Designing a minibinder against the penicillinase repressor

A tyrosine stands out on one helix of our target, the penicillinase repressor from Planctomycetota, offering both a broad aromatic face and a hydroxyl for hydrogen bonding. We follow a 64-residue helical minibinder as mutations change how it meets this residue and the surrounding surface. Every structure and binding outcome here is computed, and none is measured.

Target sequence: MRSDLSRRERQIMEVIYQLGEPTANEIVAAMPDPLANATVRTQLRTLESKGVVKHRREGKQFVYFPAVPRKNAAVKAFRKVLEIFFGGSVEDALATHLADPKTKLSDDQVKRLRQLLKEHQTRGGK

Starting binder: MTSLEKFKKAFEKFKKTKDPNDFSRAVFYLLMALEDYKHGHDHGHDREEIIIYALRFIEFVLKQ

Folding the sequences together gives this model.
Amino acid sequence: MRSDLSRRERQIMEVIYQLGEPTANEIVAAMPDPLANATVRTQLRTLESKGVVKHRREGKQFVYFPAVPRKNAAVKAFRKVLEIFFGGSVEDALATHLADPKTKLSDDQVKRLRQLLKEHQTRGGK
Amino acid sequence: MTSLEKFKKAFEKFKKTKDPNDFSRAVFYLLMALEDYKHGHDHGHDREEIIIYALRFIEFVLKQ
Repeated sequence: MRSDLSRRERQIMEVIYQLGEPTANEIVAAMPDPLANATVRTQLRTLESKGVVKHRREGKQFVYFPAVPRKNAAVKAFRKVLEIFFGGSVEDALATHLADPKTKLSDDQVKRLRQLLKEHQTRGGK
Repeated sequence: MTSLEKFKKAFEKFKKTKDPNDFSRAVFYLLMALEDYKHGHDHGHDREEIIIYALRFIEFVLKQ
């Protein structure tokens, strides 16, 4: 999922999530600021081309609903969190997460993490 | 409700339902919370809470 939605695209997406599967006319009516119907339809086409929204026919009109983002969207969100909060430091992010009392790592997860770090060491060793 | 509060609600629902629409909603509100933070909106204790909940969400999704 792309993180660079325009202000109007954000507003339209929030309206879609609030209304469920609205028609374009229902989106226009629910917009927080006045926006022409043609402008909403142009923005919806843009959101569809970005893979953020889909439509289907219901009766004589299209209804719009969010596209399901791929799992790589979570990786992109993680990279943004690293950039914004941790200066790109995976160590600092991990330390923060492990300090959270609700974080529970199984023995298998700990073993896998140790293996990943060991593999990285051999790659980055000089 | 703030973007962060909407994110937390969407994340809790996604944990229960595993519904792709709830995942999509959670991702959307997380990104909005990050944008709101970047643009200098009120950051009282929201910074720490954004960090904690974002990391929990990312771990949950990547484990699925």

That tyrosine is target Tyr17. The binder's second helix lies across it and reaches a hydrophobic patch at target Val81, Ile84 and Phe85. The third helix runs from that patch toward target His97 and Asp100. Mutations are always in the binder, and each design is compared with the reference, the best binder so far.

The verdict on Val61Ala is improved predicted binding. Val61, late in the binder's third helix, rests against target Ala74, whereas alanine only grazes it and binder Leu62 takes up the contact. The smaller side chain may let its neighbour settle closer. This design becomes the reference.

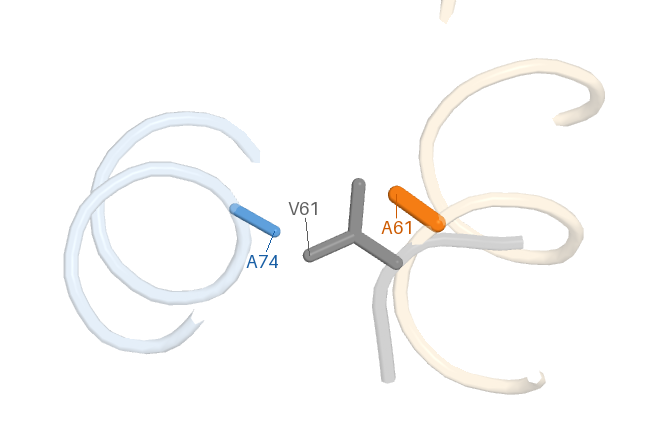
Val61Ala beside target Ala74, with the old side chain in gray, the new one in orange and the target in blue. In every panel, a dashed line is a polar contact in that particular model; the text follows the consensus of the predictions, so the two can differ.

Seemingly, the Arg56Asp variant's predicted affinity is far lower than the reference's. Binder Arg56 forms a salt bridge with target Asp100, despite lying against the positive target Lys102. With aspartate, the binder cannot be placed reliably. Putting one acid opposite another plausibly turns attraction into repulsion.

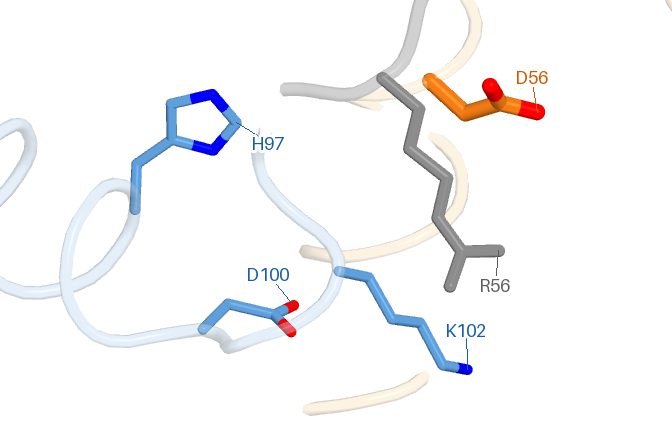
Arg56Asp with target His97, Asp100 and Lys102.

Here's the takeaway for Phe28Ile: modelled binding deteriorates sharply. From the binder's second helix, Phe28 spreads over target Met13, Glu14 and Tyr17. Isoleucine keeps the tyrosine and reaches target Val68 but gives up the others. A short, branched side chain probably cannot cover the surface that a flat ring does.

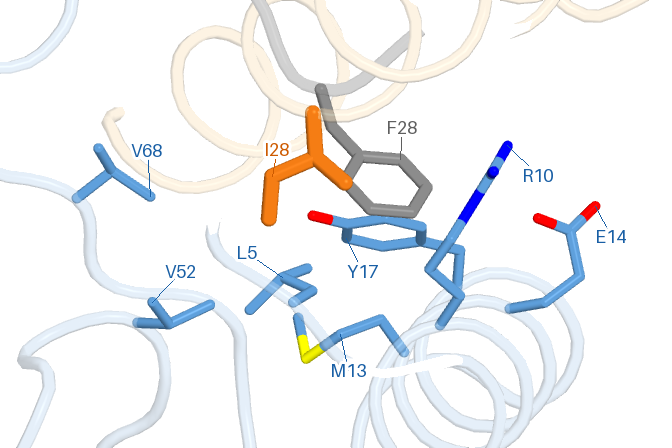
Phe28Ile with target Met13, Glu14, Tyr17 and Val68.

Computed for Val27Tyr: much weaker binding to the target. Binder Val27, on the second helix, only brushes target Ala73, while tyrosine presses against target Val68 and Ala73. Elsewhere, binder Leu34 loses target Ile84, and binder Leu55 loses target Phe86 and Thr96. The added bulk may gain local contact by unseating the rest of the interface.

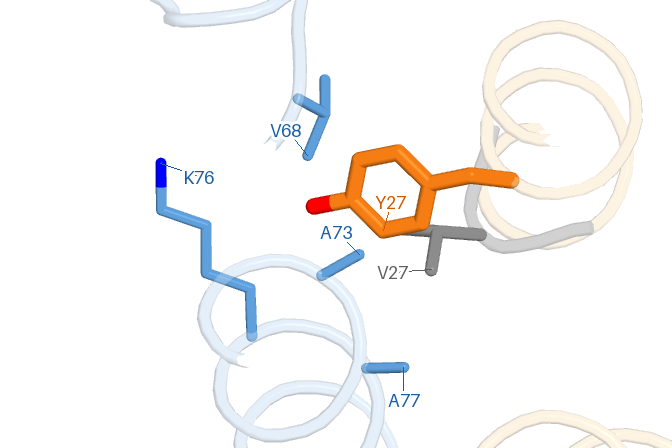
Val27Tyr with target Val68, Ala73, Lys76 and Ala77.

Against the target, the Glu35Tyr+Ile58Met+Leu62Ala form is predicted to perform far worse than the reference. Binder Glu35 is marginal to the interface, but binder Ile58 sits against target Ala77 and Phe78, and binder Leu62 against target Ala74. The new complex is too uncertain to read. Disturbed hydrophobic packing is a reasonable guess, though no single mutation can be blamed.

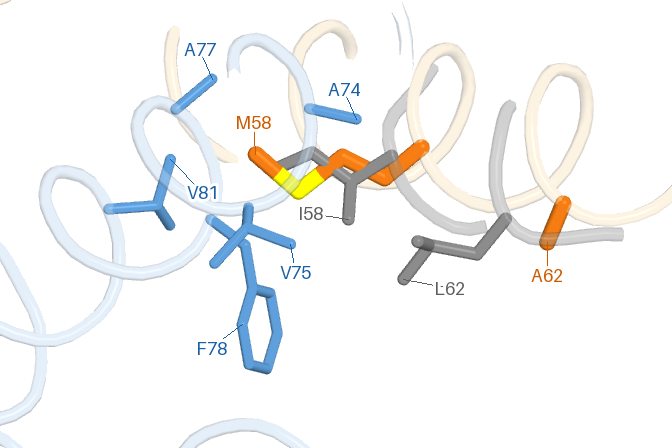
Ile58Met and Leu62Ala with target Ala74, Ala77 and Phe78.

The verdict on Leu34Phe+Ala54Gly+Glu59Gln is reduced binding in the prediction. Phenylalanine keeps the leucine's hold on the hydrophobic patch and adds target Lys80. Glutamine preserves the hydrogen bond to target His97 and adds one to the backbone of target Lys104. However, glycine loses the alanine's faint touch on target Val81, and binder Leu55 trades target Phe86 and Thr96 for that valine. Glycine may loosen the third helix, but its effect is not isolated.

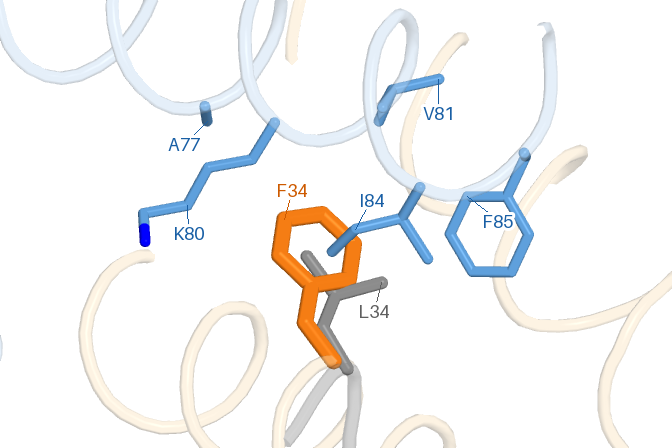
Leu34Phe with target Lys80, Val81, Ile84 and Phe85.

Seemingly, Lys8Leu+Arg56Ser+Glu59Phe has a much lower computed affinity than the reference. Binder position 8 makes no lasting target contact either way. Serine abandons the salt bridge to target Asp100, and phenylalanine exchanges the hydrogen bond with target His97 for contact with target Leu113. Either polar loss could contribute.

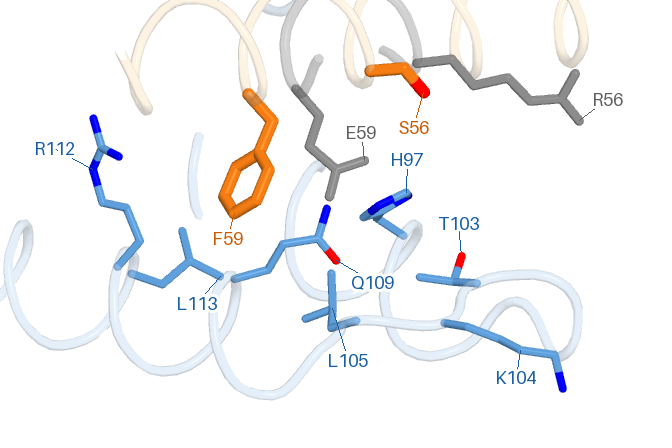
Arg56Ser and Glu59Phe with target His97, Lys104 and Leu113.

Here's the takeaway for Arg47Trp: predicted binding deteriorates badly. Arg47, early in the binder's third helix, leans on target Phe85 and hydrogen bonds to its backbone. Tryptophan leaves no dependable binding arrangement to inspect. Its rigid ring presumably cannot reproduce arginine's flexible reach and polar tip.

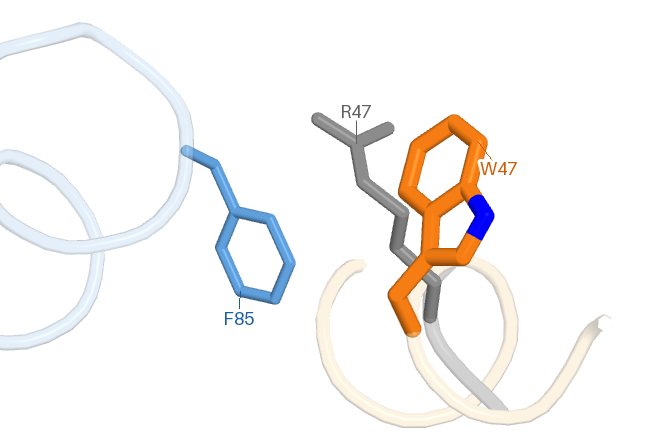
Arg47Trp beside target Phe85.

Computed for Pro20Ser+Asn21Phe+Glu35Asp: tighter binding to the target. Binder Pro20 and Asn21, at the start of the second helix, have no consistent target partners in the reference. The new phenylalanine lies against target Tyr17, Gly20 and Pro66, while serine skims target Pro69. Aspartate grazes target Asp4 instead of target Ser3 and Arg10, and binder Tyr29 gains a hydrogen bond to target Glu14. Burying the new ring is the likeliest explanation, although the gain belongs to the set. All three mutations join Val61Ala in the new reference.

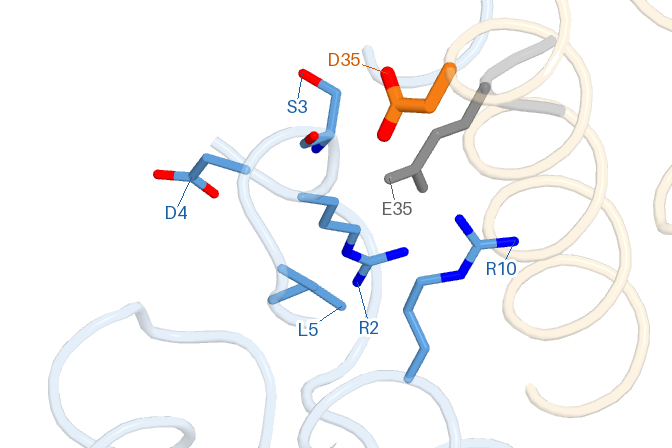
Glu35Asp with target Ser3, Asp4 and Arg10.

Against the target, the Ser24Gly+Arg25Lys+Val27Asn form is expected to perform about on a par with the reference. Glycine keeps the backbone hydrogen bond to target Tyr17 but loses serine's side-chain bond and packing. Lysine lies along that tyrosine as arginine does, and asparagine stays peripheral, like valine. Binder Asp36 also loses its salt bridge to target Arg10. The contacts do not explain why these losses cost so little. The reference stays.

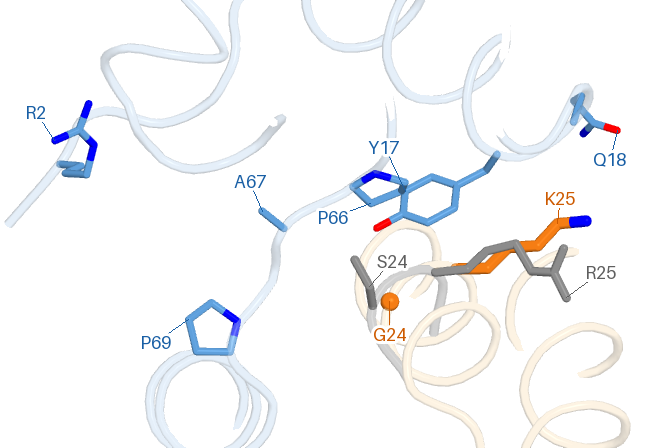
Ser24Gly and Arg25Lys with target Tyr17, Pro66 and Pro69.

The verdict on Phe11Gln is greatly reduced binding, as modelled. Neither residue at this first-helix position holds a target contact, so direct interactions offer no explanation. Binder Phe23 loses target Ala73 and binder Leu55 loses target Thr96, although binder Leu31 gains contacts. Perhaps the phenylalanine supports the binder's own fold.

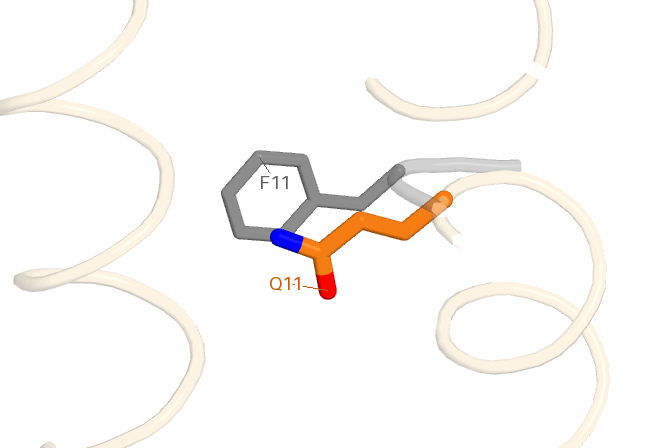
Phe11Gln, with no target residue close enough to draw.

Seemingly, the Ile52Phe variant's predicted affinity falls far below the reference's. Ile52, on the binder's third helix, just reaches target Asp100. Phenylalanine instead meets target Lys102, and the salt bridge from binder Arg56 to target Asp100 disappears. The larger ring may crowd the arginine out of position.

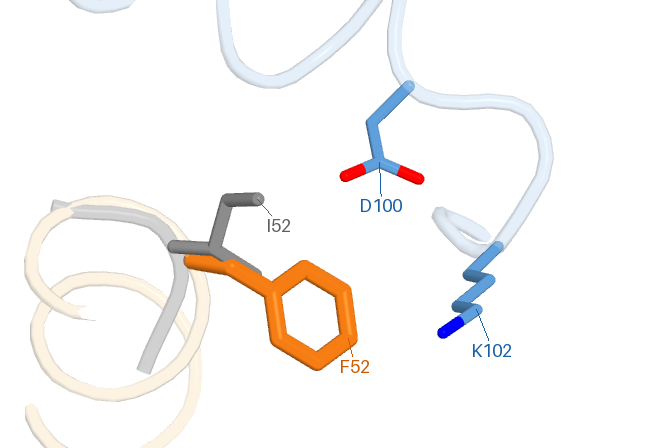
Ile52Phe with target Asp100 and Lys102.

Here's the takeaway for Arg56Ser on its own: computed binding deteriorates steeply. Serine makes no lasting contact in place of the bridge to target Asp100, and binder Leu55 and Glu59 both let go of target His97. Since a neutral replacement fares badly, as the acidic one does, repulsion cannot be the whole story. The arginine itself probably anchors this stretch of helix.

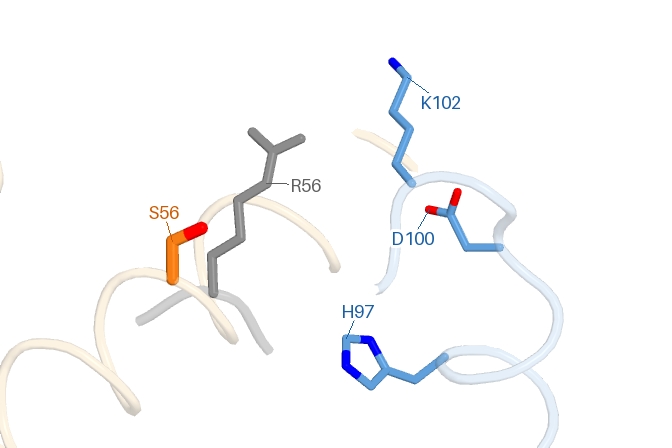
Arg56Ser with target His97, Asp100 and Lys102.

Computed for Phe28Glu: far weaker binding. Glutamate retains target Tyr17 but loses target Met13 and Glu14. Nearby, binder Phe21 comes off the tyrosine and binder Tyr29 loses its hydrogen bond. A negative charge near target Glu14 may hurt, but the isoleucine result suggests that the missing ring is the shared problem.

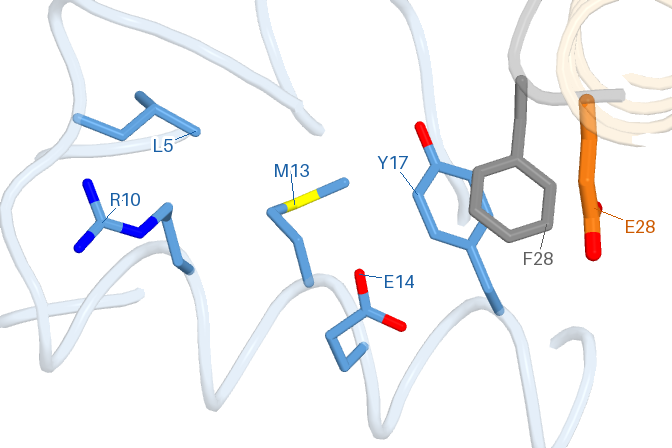
Phe28Glu with target Met13, Glu14 and Tyr17.

Against the target, the Arg47Leu form performs far worse than the reference in the prediction. Leucine still touches target Phe85, but its side chain cannot hydrogen bond to the backbone. The binder shifts, and its Leu34 leaves target Ile84 and Phe85. Together with the tryptophan result, this suggests that hydrophobic bulk alone is insufficient here.

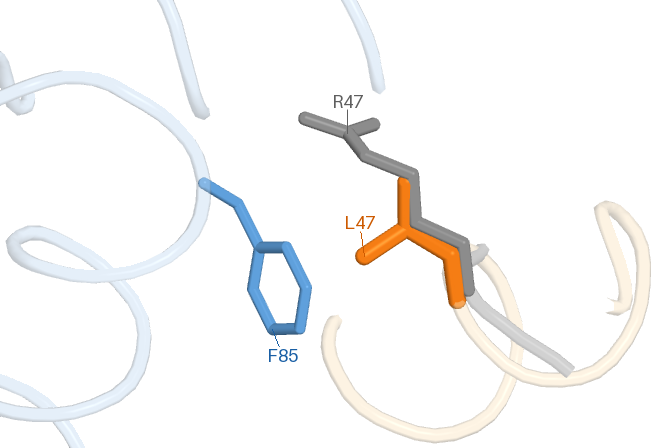
Arg47Leu beside target Phe85, with the old binder laid onto the new pose.

The verdict on Tyr37Asp is strongly reduced predicted binding. Tyr37, late in the binder's second helix, covers target Ile84 and Phe85. Aspartate touches only the latter, and binder Arg47 loses its hydrogen bond there. A small, charged side chain is probably a poor cover for this greasy patch, and the reference is kept.

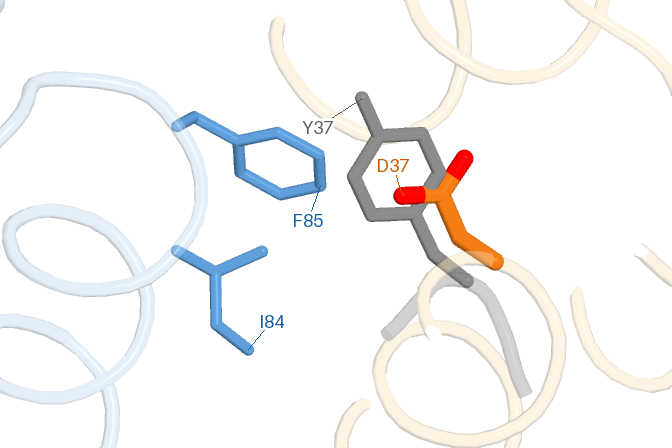
Tyr37Asp with target Ile84 and Phe85.

The best design overall is Pro20Ser+Asn21Phe+Glu35Asp+Val61Ala. It is predicted to bind far better than the starting binder, with a confidently modelled interface.

Final binder: MTSLEKFKKAFEKFKKTKDSFDFSRAVFYLLMALDDYKHGHDHGHDREEIIIYALRFIEFALKQ

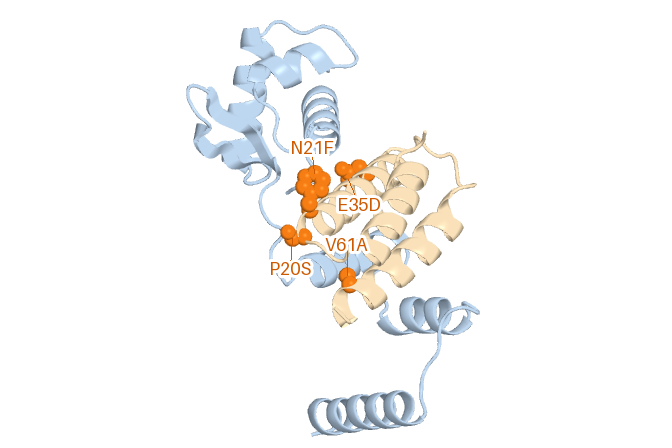
The whole final complex, with the target in pale blue, the binder in pale orange and side chains that differ from the start as orange spheres.

Around target Tyr17, the predictions favor aromatic cover from binder Phe28 and probably Phe21, while binder positions 24, 25 and 27 tolerate a modest joint change. At target Ile84 and Phe85, they favor hydrophobic contact from binder Leu34 and Tyr37, with binder Arg47 bonding to the target backbone. Along the third helix, they favor binder Arg56 opposite target Asp100, supported by binder Leu55 and Glu59 at target His97, and a small residue at binder position 61 beside the larger hydrophobic Ile58 and Leu62.

The predictions argue against large rings at binder positions 27 and 52, acids in place of the interface aromatics, and replacing binder Arg47 or Arg56. They also favor keeping binder Phe11, which may serve the interface by holding the helices in place.